The starting design was a 73-residue helical minibinder modelled against a DUF1878 domain-containing protein from an unclassified Exiguobacterium.

Target: MQKELELLKYQITLLKQMVNIDEMPFNDFLIDHDISKEQHKWIIDVMKILNYRFSYVKDSTDDYYNSVTDQFLEDYQFTGIDFNQFFEIKLPTFKEFDAVISKNLPADMENLYILTVMKNQKMFKELCTHLIDDSKN

Starting binder: MLELAIEYLDALEERIEEVREQVEEAKEDGDEEALSKLKAELFKLNAVKNEVNVAIGLADDDMFLKVYKQYGQ

Predicted complex (target, then binder):
């Protein structure tokens, strides 16, 4: 059991040397910070809600937002967190992102860095740019 | 697969920007019929873009391929 874990850790180290991590900074962040599969899904689910809100505000289009928020609640109602304000269709702020995402991530996580590595891996680019810019206010 | 997904995402973003410009032109021209059609297209593009972003974010190739097969042709 311990020997198998140590072999896997060694093999992961070798694989990291074989990949170009400069093009995969979000994946590198997930590995370097020991982000679990559940925490990984949490990050993406938060970004999904914020991105639907961002797109609605920017483009004034109808969407499937209620089905998206219903699925989010089904996945996270067990936390006991009140998400009512998070679901309001307003332009997202960094302060809001920082407060919500921190609830299911390790303490002392630099959440601005999460946005930076996601943007550099070309995910949620407009949203990440907006939230990074908003963090300067 | 990631390279294909990023290329598709870039294409979606370019098309969205084109449609945004056409929405502004339709508003200036007072062409309500064109405006209605363009907003419906923009809604569809934004929905597909969001699904692609989620698939890329989760590293879920199966999710991406489903979206790509349905809308990427």
């Amino acid at each position: 059991m311990q020997k198998e874990l140590e072999l896997l850790k060694y093999q992961i180290t070798l694989l990291k040397q074989m990949v170009n991590i400069d093009e995969m900074p979000f994946n590198d962040f997930l590995i370097d910070h020991d982000i679990s599969k559940e925490q990984h899904k949490w990050i993406i689910d938060v970004m999904k809600i914020l991105n639907y809100r961002f797109s609605y505000v920017k483009d004034s289009t109808d969407d499937y937002y209620n089905s998206v928020t219903d699925q989010f609640l089904e996945d996270y109602q067990f936390t006991g967190i009140d998400f009512n304000q998070f679901f309001e269709i307003k332009l997202p702020t960094f302060k809001e992102f920082d407060a919500v995402i921190s609830k299911n991530l390790p303490a002392d996580m630099e959440n601005l860095y999460i946005l930076t590595v996601m943007k550099n891996q070309k995910m949620f680019k407009e949203l990440c740019t907006h939230l990074i810019d908003d963090s300067k206010n | 697969m990631l390279e294909l997904a990023i290329e598709y995402l870039d294409a979606l973003e370019e098309r969205i920007e084109e449609v945004r410009e056409q929405v502004e032109e339709a508003k200036e021209d007072g062409d309500e019929e064109a405006l209605s059609k363009l907003k419906a297209e923009l809604f569809k593009l934004n929905a597909v873009k969001n699904e692609v972003n989620v698939a890329i974010g989760l590293a879920d190739d199966d999710m991406f391929l489903k979206v790509y097969k349905q809308y990427g042709q």

The binder's second helix made most of the contacts, running from Phe43 on the target's Thr61 to Tyr64 loop to Val54 and Leu58 on the target's Ile44. Its first helix added salt bridges, from Asp10 and Glu13 to the target's Lys125 and from Arg20 to the target's Asp59 and Glu126. All structures and binding outcomes here were computed, and none was checked by experiment.

## Mutant 1: K49R

Introducing K49R into the binder increased its predicted affinity. The old lysine, on helix 2, formed a salt bridge with the target's Glu126, and arginine kept it. Its longer reach and broad guanidinium group may suit that carboxylate better. This mutant became the current lead.

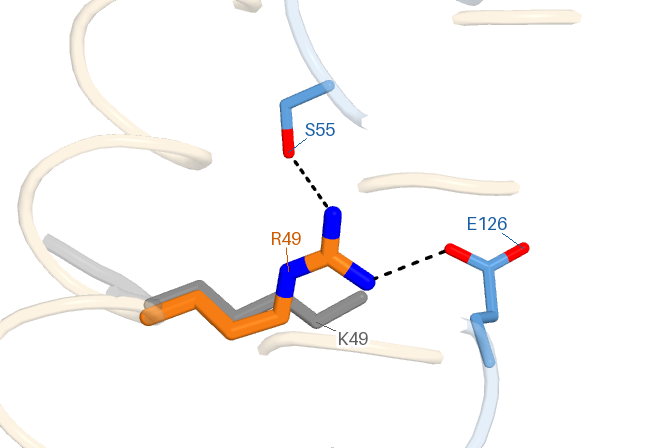
K49R near the target's Ser55 and Glu126, with the old side chain gray, the new one orange and target residues blue. Throughout, dashed lines are the polar contacts of just the one model drawn; the discussion ignores those that don't recur across predictions.

## Mutant 2: A47M/N53S

Our model estimated that A47M/N53S boosted binding. On helix 2, Ala47 had no steady contact, whereas methionine reached the target's Tyr64. Ser53 preserved asparagine's packing and backbone hydrogen bond with the target's Phe124 and added contact with Met123. The binder's Val54 also gained Phe124. A smaller residue at 53 may let the helix settle closer, but either mutation could have supplied the gain. Both were carried forward.

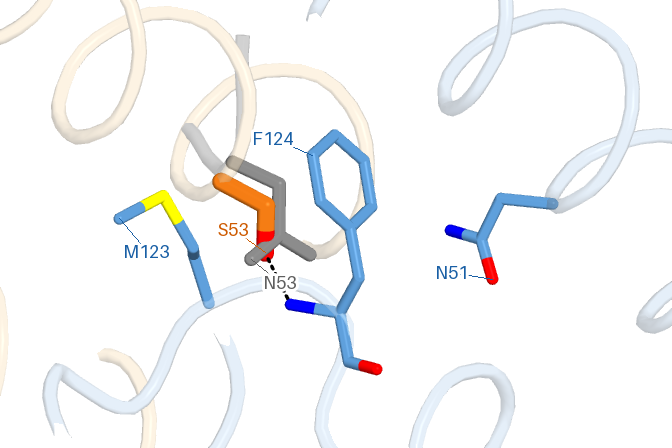
N53S with the target's Asn51, Met123 and Phe124.

## Mutant 3: E13D/N50A

For E13D/N50A, the predicted verdict was strongly destabilizing for binding. The mutant could not be placed reliably on the target. In the current lead, Glu13 paired with the target's Lys125, and Asn50 lay against its Asn51 and Tyr52. Shortening the acid and removing the amide could each have hurt.

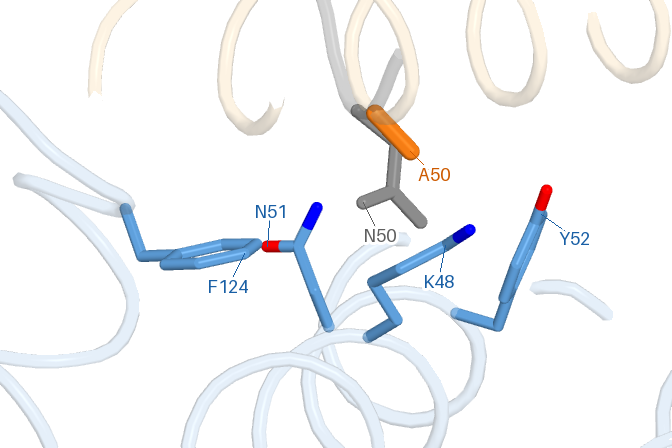
N50A with the target's Lys48, Asn51, Tyr52 and Phe124.

## Mutant 4: M47A/L58F

M47A/L58F was a large loss for predicted binding. Returning to alanine removed the contact with the target's Tyr64. At the end of helix 2, phenylalanine touched the target's His40 and Lys41 as well as leucine's partner, Ile44. Touching more residues did not rescue the design, though the blame cannot be divided between the two mutations.

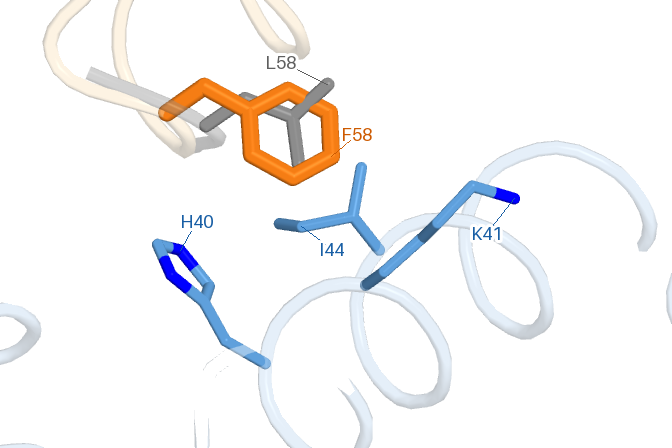
L58F with the target's His40, Lys41 and Ile44.

## Mutant 5: V54F

Introducing V54F sharply decreased predicted affinity. Valine had nestled among the target's Ile44, Lys48 and Phe124, and with phenylalanine no convincing complex emerged. The likely explanation is that a space suited to a compact hydrophobic residue could not accept a ring.

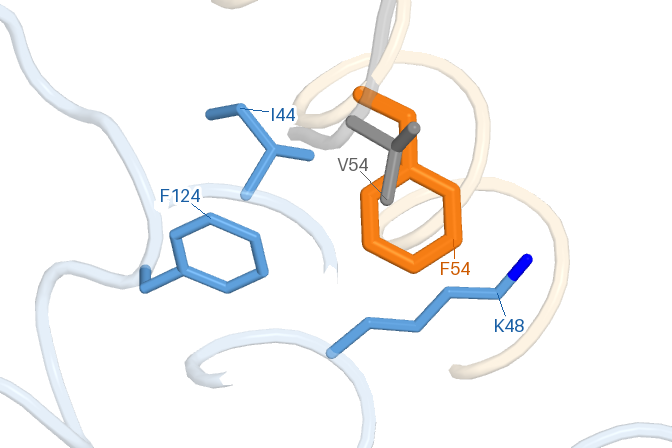
V54F with the target's Ile44, Lys48 and Phe124.

## Mutant 6: L2I/E13T

Our model estimated that L2I/E13T greatly diminished binding. Near the start of helix 1, Leu2 had rested on the target's Met24, which isoleucine only grazed. Thr13 lost the salt bridge to the target's Lys125 and found no steady partner. New hydrogen bonds from the binder's Asn50 and Glu51 to the target's Asn51 and Tyr52, respectively, did not compensate. Both new residues are beta-branched and less favorable in helices, which may have contributed.

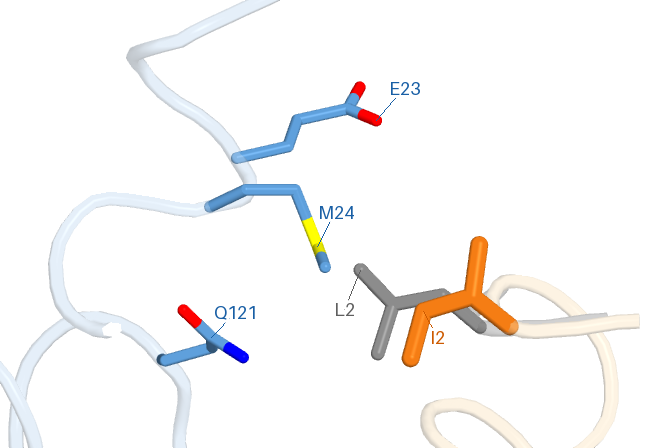
L2I with the target's Glu23, Met24 and Gln121.

## Mutant 7: E13Q/L58M

E13Q/L58M was predicted to destabilize binding. Gln13 exchanged the salt bridge with the target's Lys125 for packing and a hydrogen bond with Glu126. Met58 spread from the target's Ile44 onto His40 and Lys41. Elsewhere, the binder's Asn50 gained a hydrogen bond to the target's Asn51, while Met47 lost the target's Tyr64. The missing charge pair was one plausible cause.

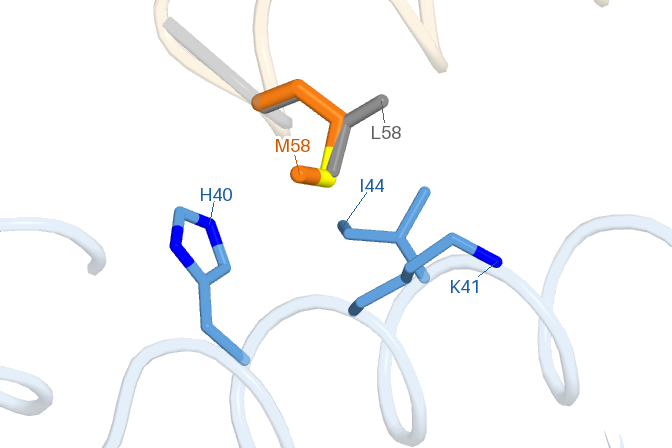
L58M with the target's His40, Lys41 and Ile44.

## Mutant 8: E13Q

E13Q alone was a large loss for predicted binding. Glutamine again hydrogen-bonded to the target's Glu126 in place of pairing with Lys125, and a new salt bridge from the binder's Asp10 to the target's Lys122 did not make up for it. Since glutamine is about the size of glutamate, the charge probably mattered. The previous mutant suffered less, so L58M may have softened the damage there.

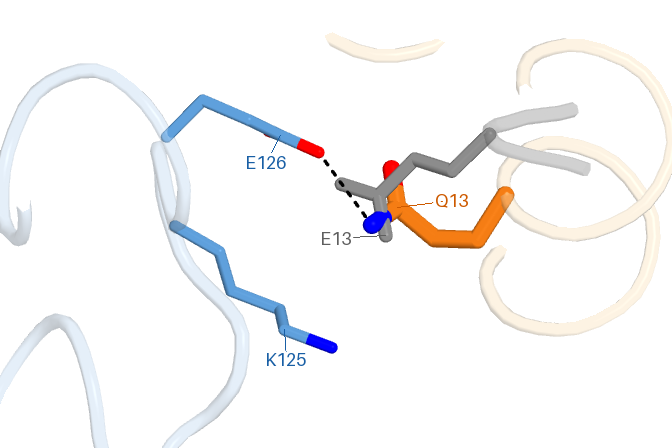
E13Q with the target's Lys125 and Glu126.

## Mutant 9: N50H/G57Y

Introducing N50H/G57Y greatly decreased predicted affinity and left the binding position uncertain. Asn50 had sat against the target's Asn51 and Tyr52, while Gly57 came close enough to hydrogen-bond to the target's His40 through its backbone. A ring at either helix 2 position could have crowded the interface.

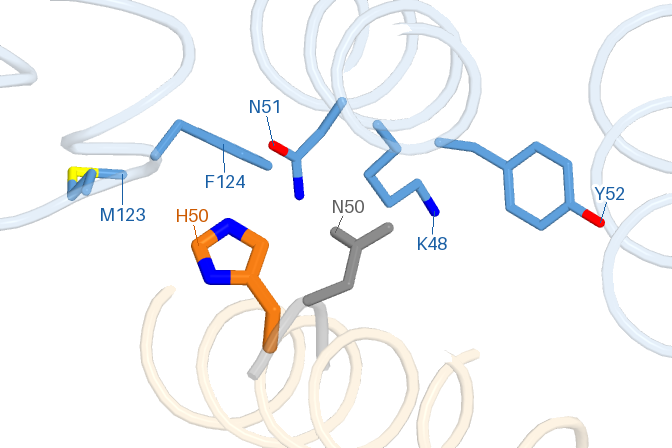
N50H with the target's Lys48, Asn51, Tyr52, Met123 and Phe124.

## Mutant 10: N46R

Our model estimated that N46R severely diminished binding, and it found no dependable arrangement for the complex. Asn46, on helix 2, had touched the target's Ser55 and hydrogen-bonded to its Asp59. Arginine might seem a natural partner for aspartate, but it was probably too long here, and it added positive charge near the target's Lys58.

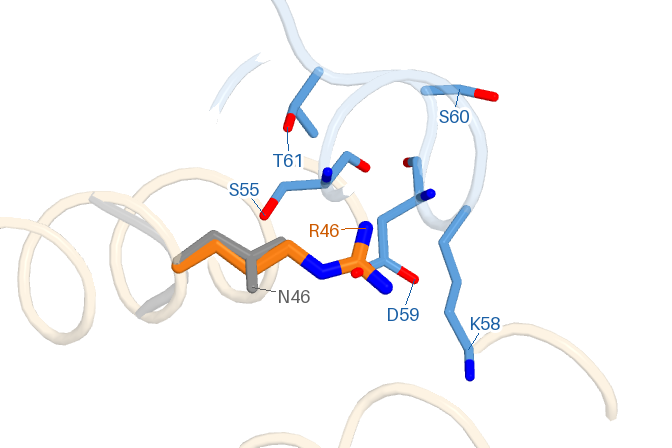
N46R laid onto the earlier design's pose, with the target's Ser55, Lys58, Asp59, Ser60 and Thr61.

## Mutant 11: R20A/K39R

The predicted verdict on R20A/K39R was strongly destabilizing, with no reliable docking. On helix 1, Arg20 had bridged the target's Asp59 and Glu126 while lying against its Lys58, and alanine cannot form those salt bridges. Lys39, on helix 2, had only brushed the target's Thr61, making the loss of Arg20 the likelier cause.

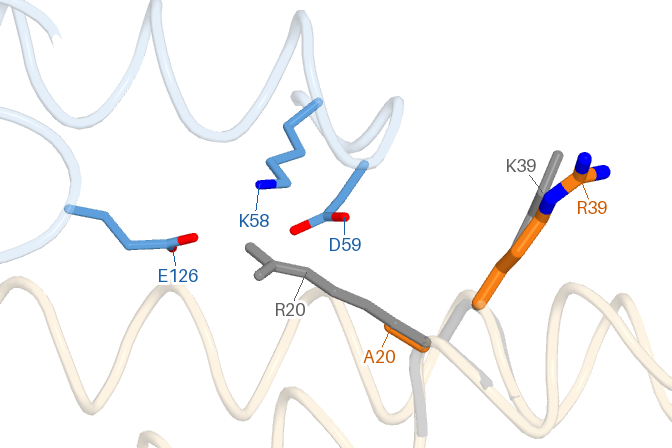
R20A/K39R laid onto the earlier design's pose, with the target's Lys58, Asp59 and Glu126.

## Mutant 12: R20N

R20N was a large loss for predicted binding, again without a well-defined complex. This time position 20 changed alone. Asparagine is polar but short and neutral, so it presumably could not link the target's Asp59 and Glu126. Those attractions apparently outweighed any repulsion between arginine and the target's Lys58.

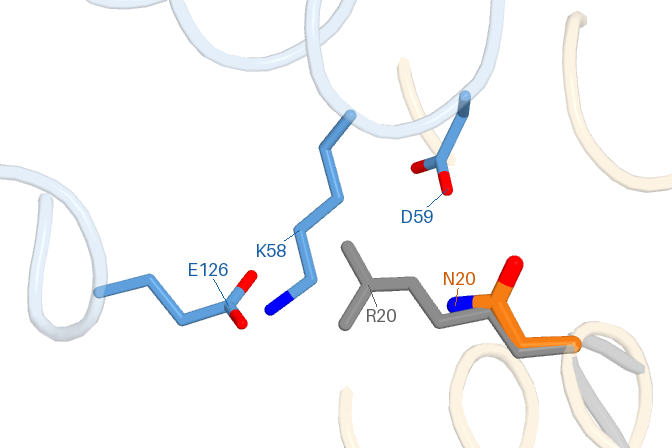
R20N laid onto the earlier design's pose, with the target's Lys58, Asp59 and Glu126.

## Mutant 13: S53L

Introducing S53L sharply decreased predicted affinity. Leucine still touched the target's Phe124, but gave up serine's backbone hydrogen bond and its contact with Met123. The binder's Arg20, Val54 and Ile56 also lost the target's Glu126, Phe124 and Met123, respectively, despite gains at Asn50 and Leu58. A bulky nonpolar side chain seems to have pushed this target segment away.

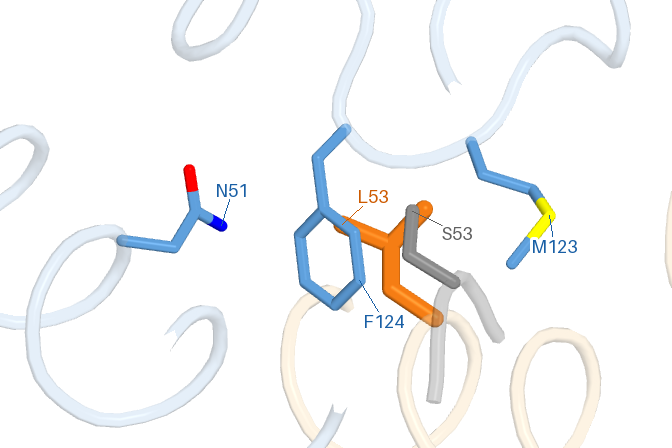
S53L with the target's Asn51, Met123 and Phe124.

## Mutant 14: F43H/L58Y

Our model estimated that F43H/L58Y diminished binding. Phe43 had covered the target's loop from Thr61 to Tyr64, while the smaller, more polar histidine kept only Thr61 and Asp63. Tyr58 reached the target's His40 and Lys41 besides Ile44. Between these sites, the binder's Asn50 and Val54 lost the target's Asn51 and Phe124, respectively. Either mutation might have unsettled helix 2.

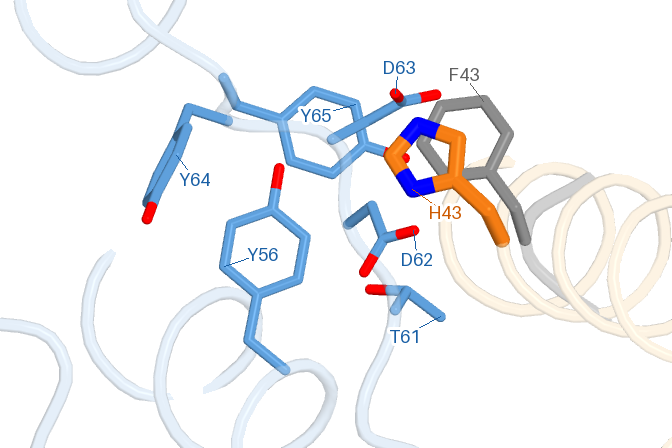
F43H with the target's Tyr56, Thr61, Asp62, Asp63, Tyr64 and Tyr65.

## Mutant 15: I6F/A59N

I6F/A59N was predicted to stabilize binding. On helix 1, phenylalanine kept isoleucine's contact with the target's Lys122 and extended to Gln121. In the loop after helix 2, Ala59 had no steady partner, whereas asparagine hydrogen-bonded to the target's Asn27. The binder's Asp10 also paired with the target's Lys122, and Asn50 and Glu51 gained hydrogen bonds to the target's Asn51 and Tyr52. Both mutations plausibly used spare room at the interface's edge, though neither was tested alone. This became the current lead.

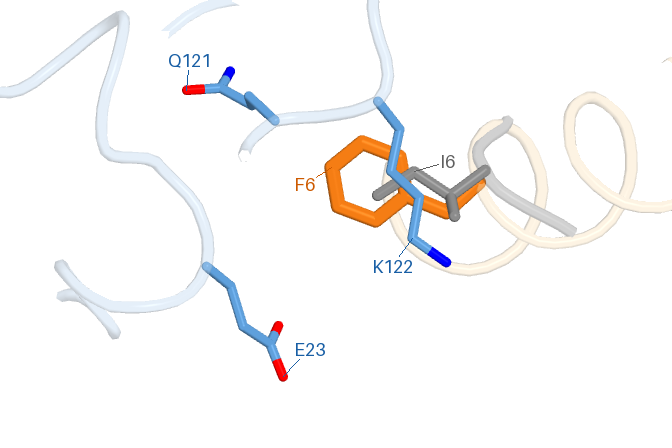
I6F with the target's Glu23, Gln121 and Lys122.

## Mutant 16: N50D

N50D was a large loss for predicted binding. Aspartate retained the hydrogen bond to the target's Asn51, but lost the one to the Lys48 backbone and the packing on Asn51 and Tyr52. The binder's Glu51 lost the target's Tyr52 and Ser53 lost Met123, although Glu13 regained its salt bridge to the target's Lys125, which the current lead lacked. Asparagine can donate a hydrogen bond to a backbone carbonyl and aspartate cannot, which may explain the difference.

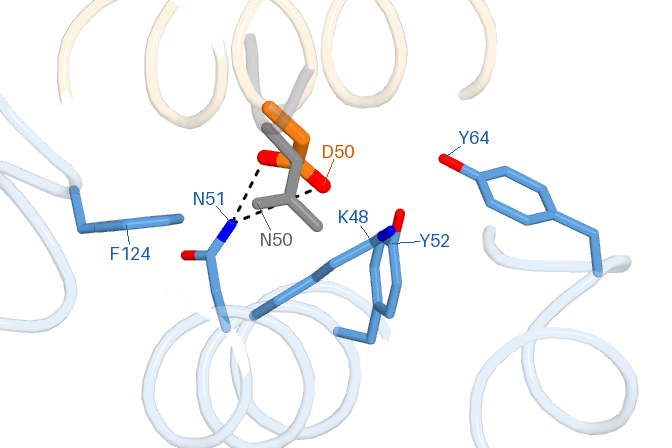
N50D with the target's Lys48, Asn51, Tyr52, Tyr64 and Phe124.

## Mutant 17: L58I

Introducing L58I decreased predicted affinity. In the current lead, leucine touched the target's His40 and Ile44, while isoleucine kept only Ile44. The binder's Asn50 lost its bond to the target's Lys48 backbone and its packing on Asn51, and Glu51 lost the target's Tyr52. Branching nearer the backbone may have altered how the helix sat.

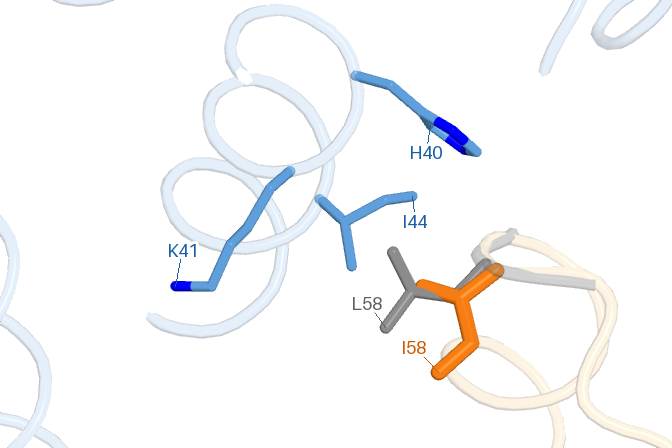
L58I with the target's His40, Lys41 and Ile44.

## The overall best design

Mutant 15 finished best, carrying I6F/A47M/K49R/N53S/A59N. It had a confidently modelled interface and far better predicted binding than the start.

Final binder: MLELAFEYLDALEERIEEVREQVEEAKEDGDEEALSKLKAELFKLNMVRNEVSVAIGLNDDDMFLKVYKQYGQ

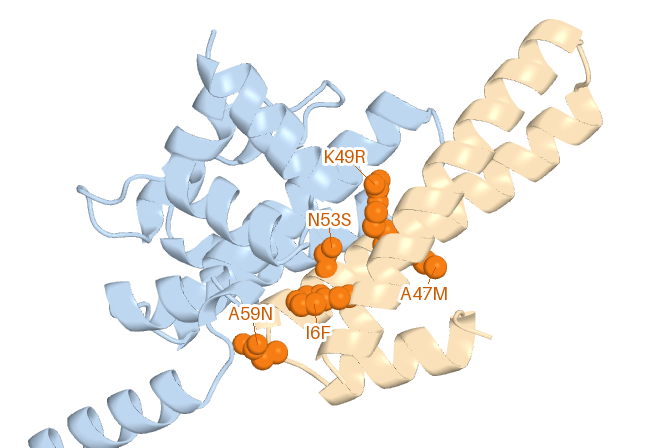
The final complex, with the target pale blue, the binder pale orange and side chains that differ from the start as orange spheres.

## What this target wants

The predictions favor arginine at binder positions 20 and 49, to engage the target's Asp59 and Glu126 from 20 and Glu126 again from 49. Along helix 2, they favor neutral amides at 46 and 50, a small polar residue at 53 beside the target's Phe124, and compact valine at 54 and leucine at 58 over its Ile44. Phe43 on the target's Thr61 loop, Gly57 beside its His40 and Leu2 on its Met24 look worth keeping, though each was changed only in a pair. Phe6, Met47 and Asn59 likewise arrived in pairs, and Met47 had no steady contact in the final model. Glutamate remained the preferred residue at 13, which the final contacts do not explain, since it ended up near the target's like-charged Glu126.

The predictions argue against bulk at 46, 53 and 54, an acid at 50, and removing the charge at 13 or 20. Extra reach looked most promising at the edges, near the target's Gln121 and Asn27, while the center favored small side chains that preserved its hydrogen bonds.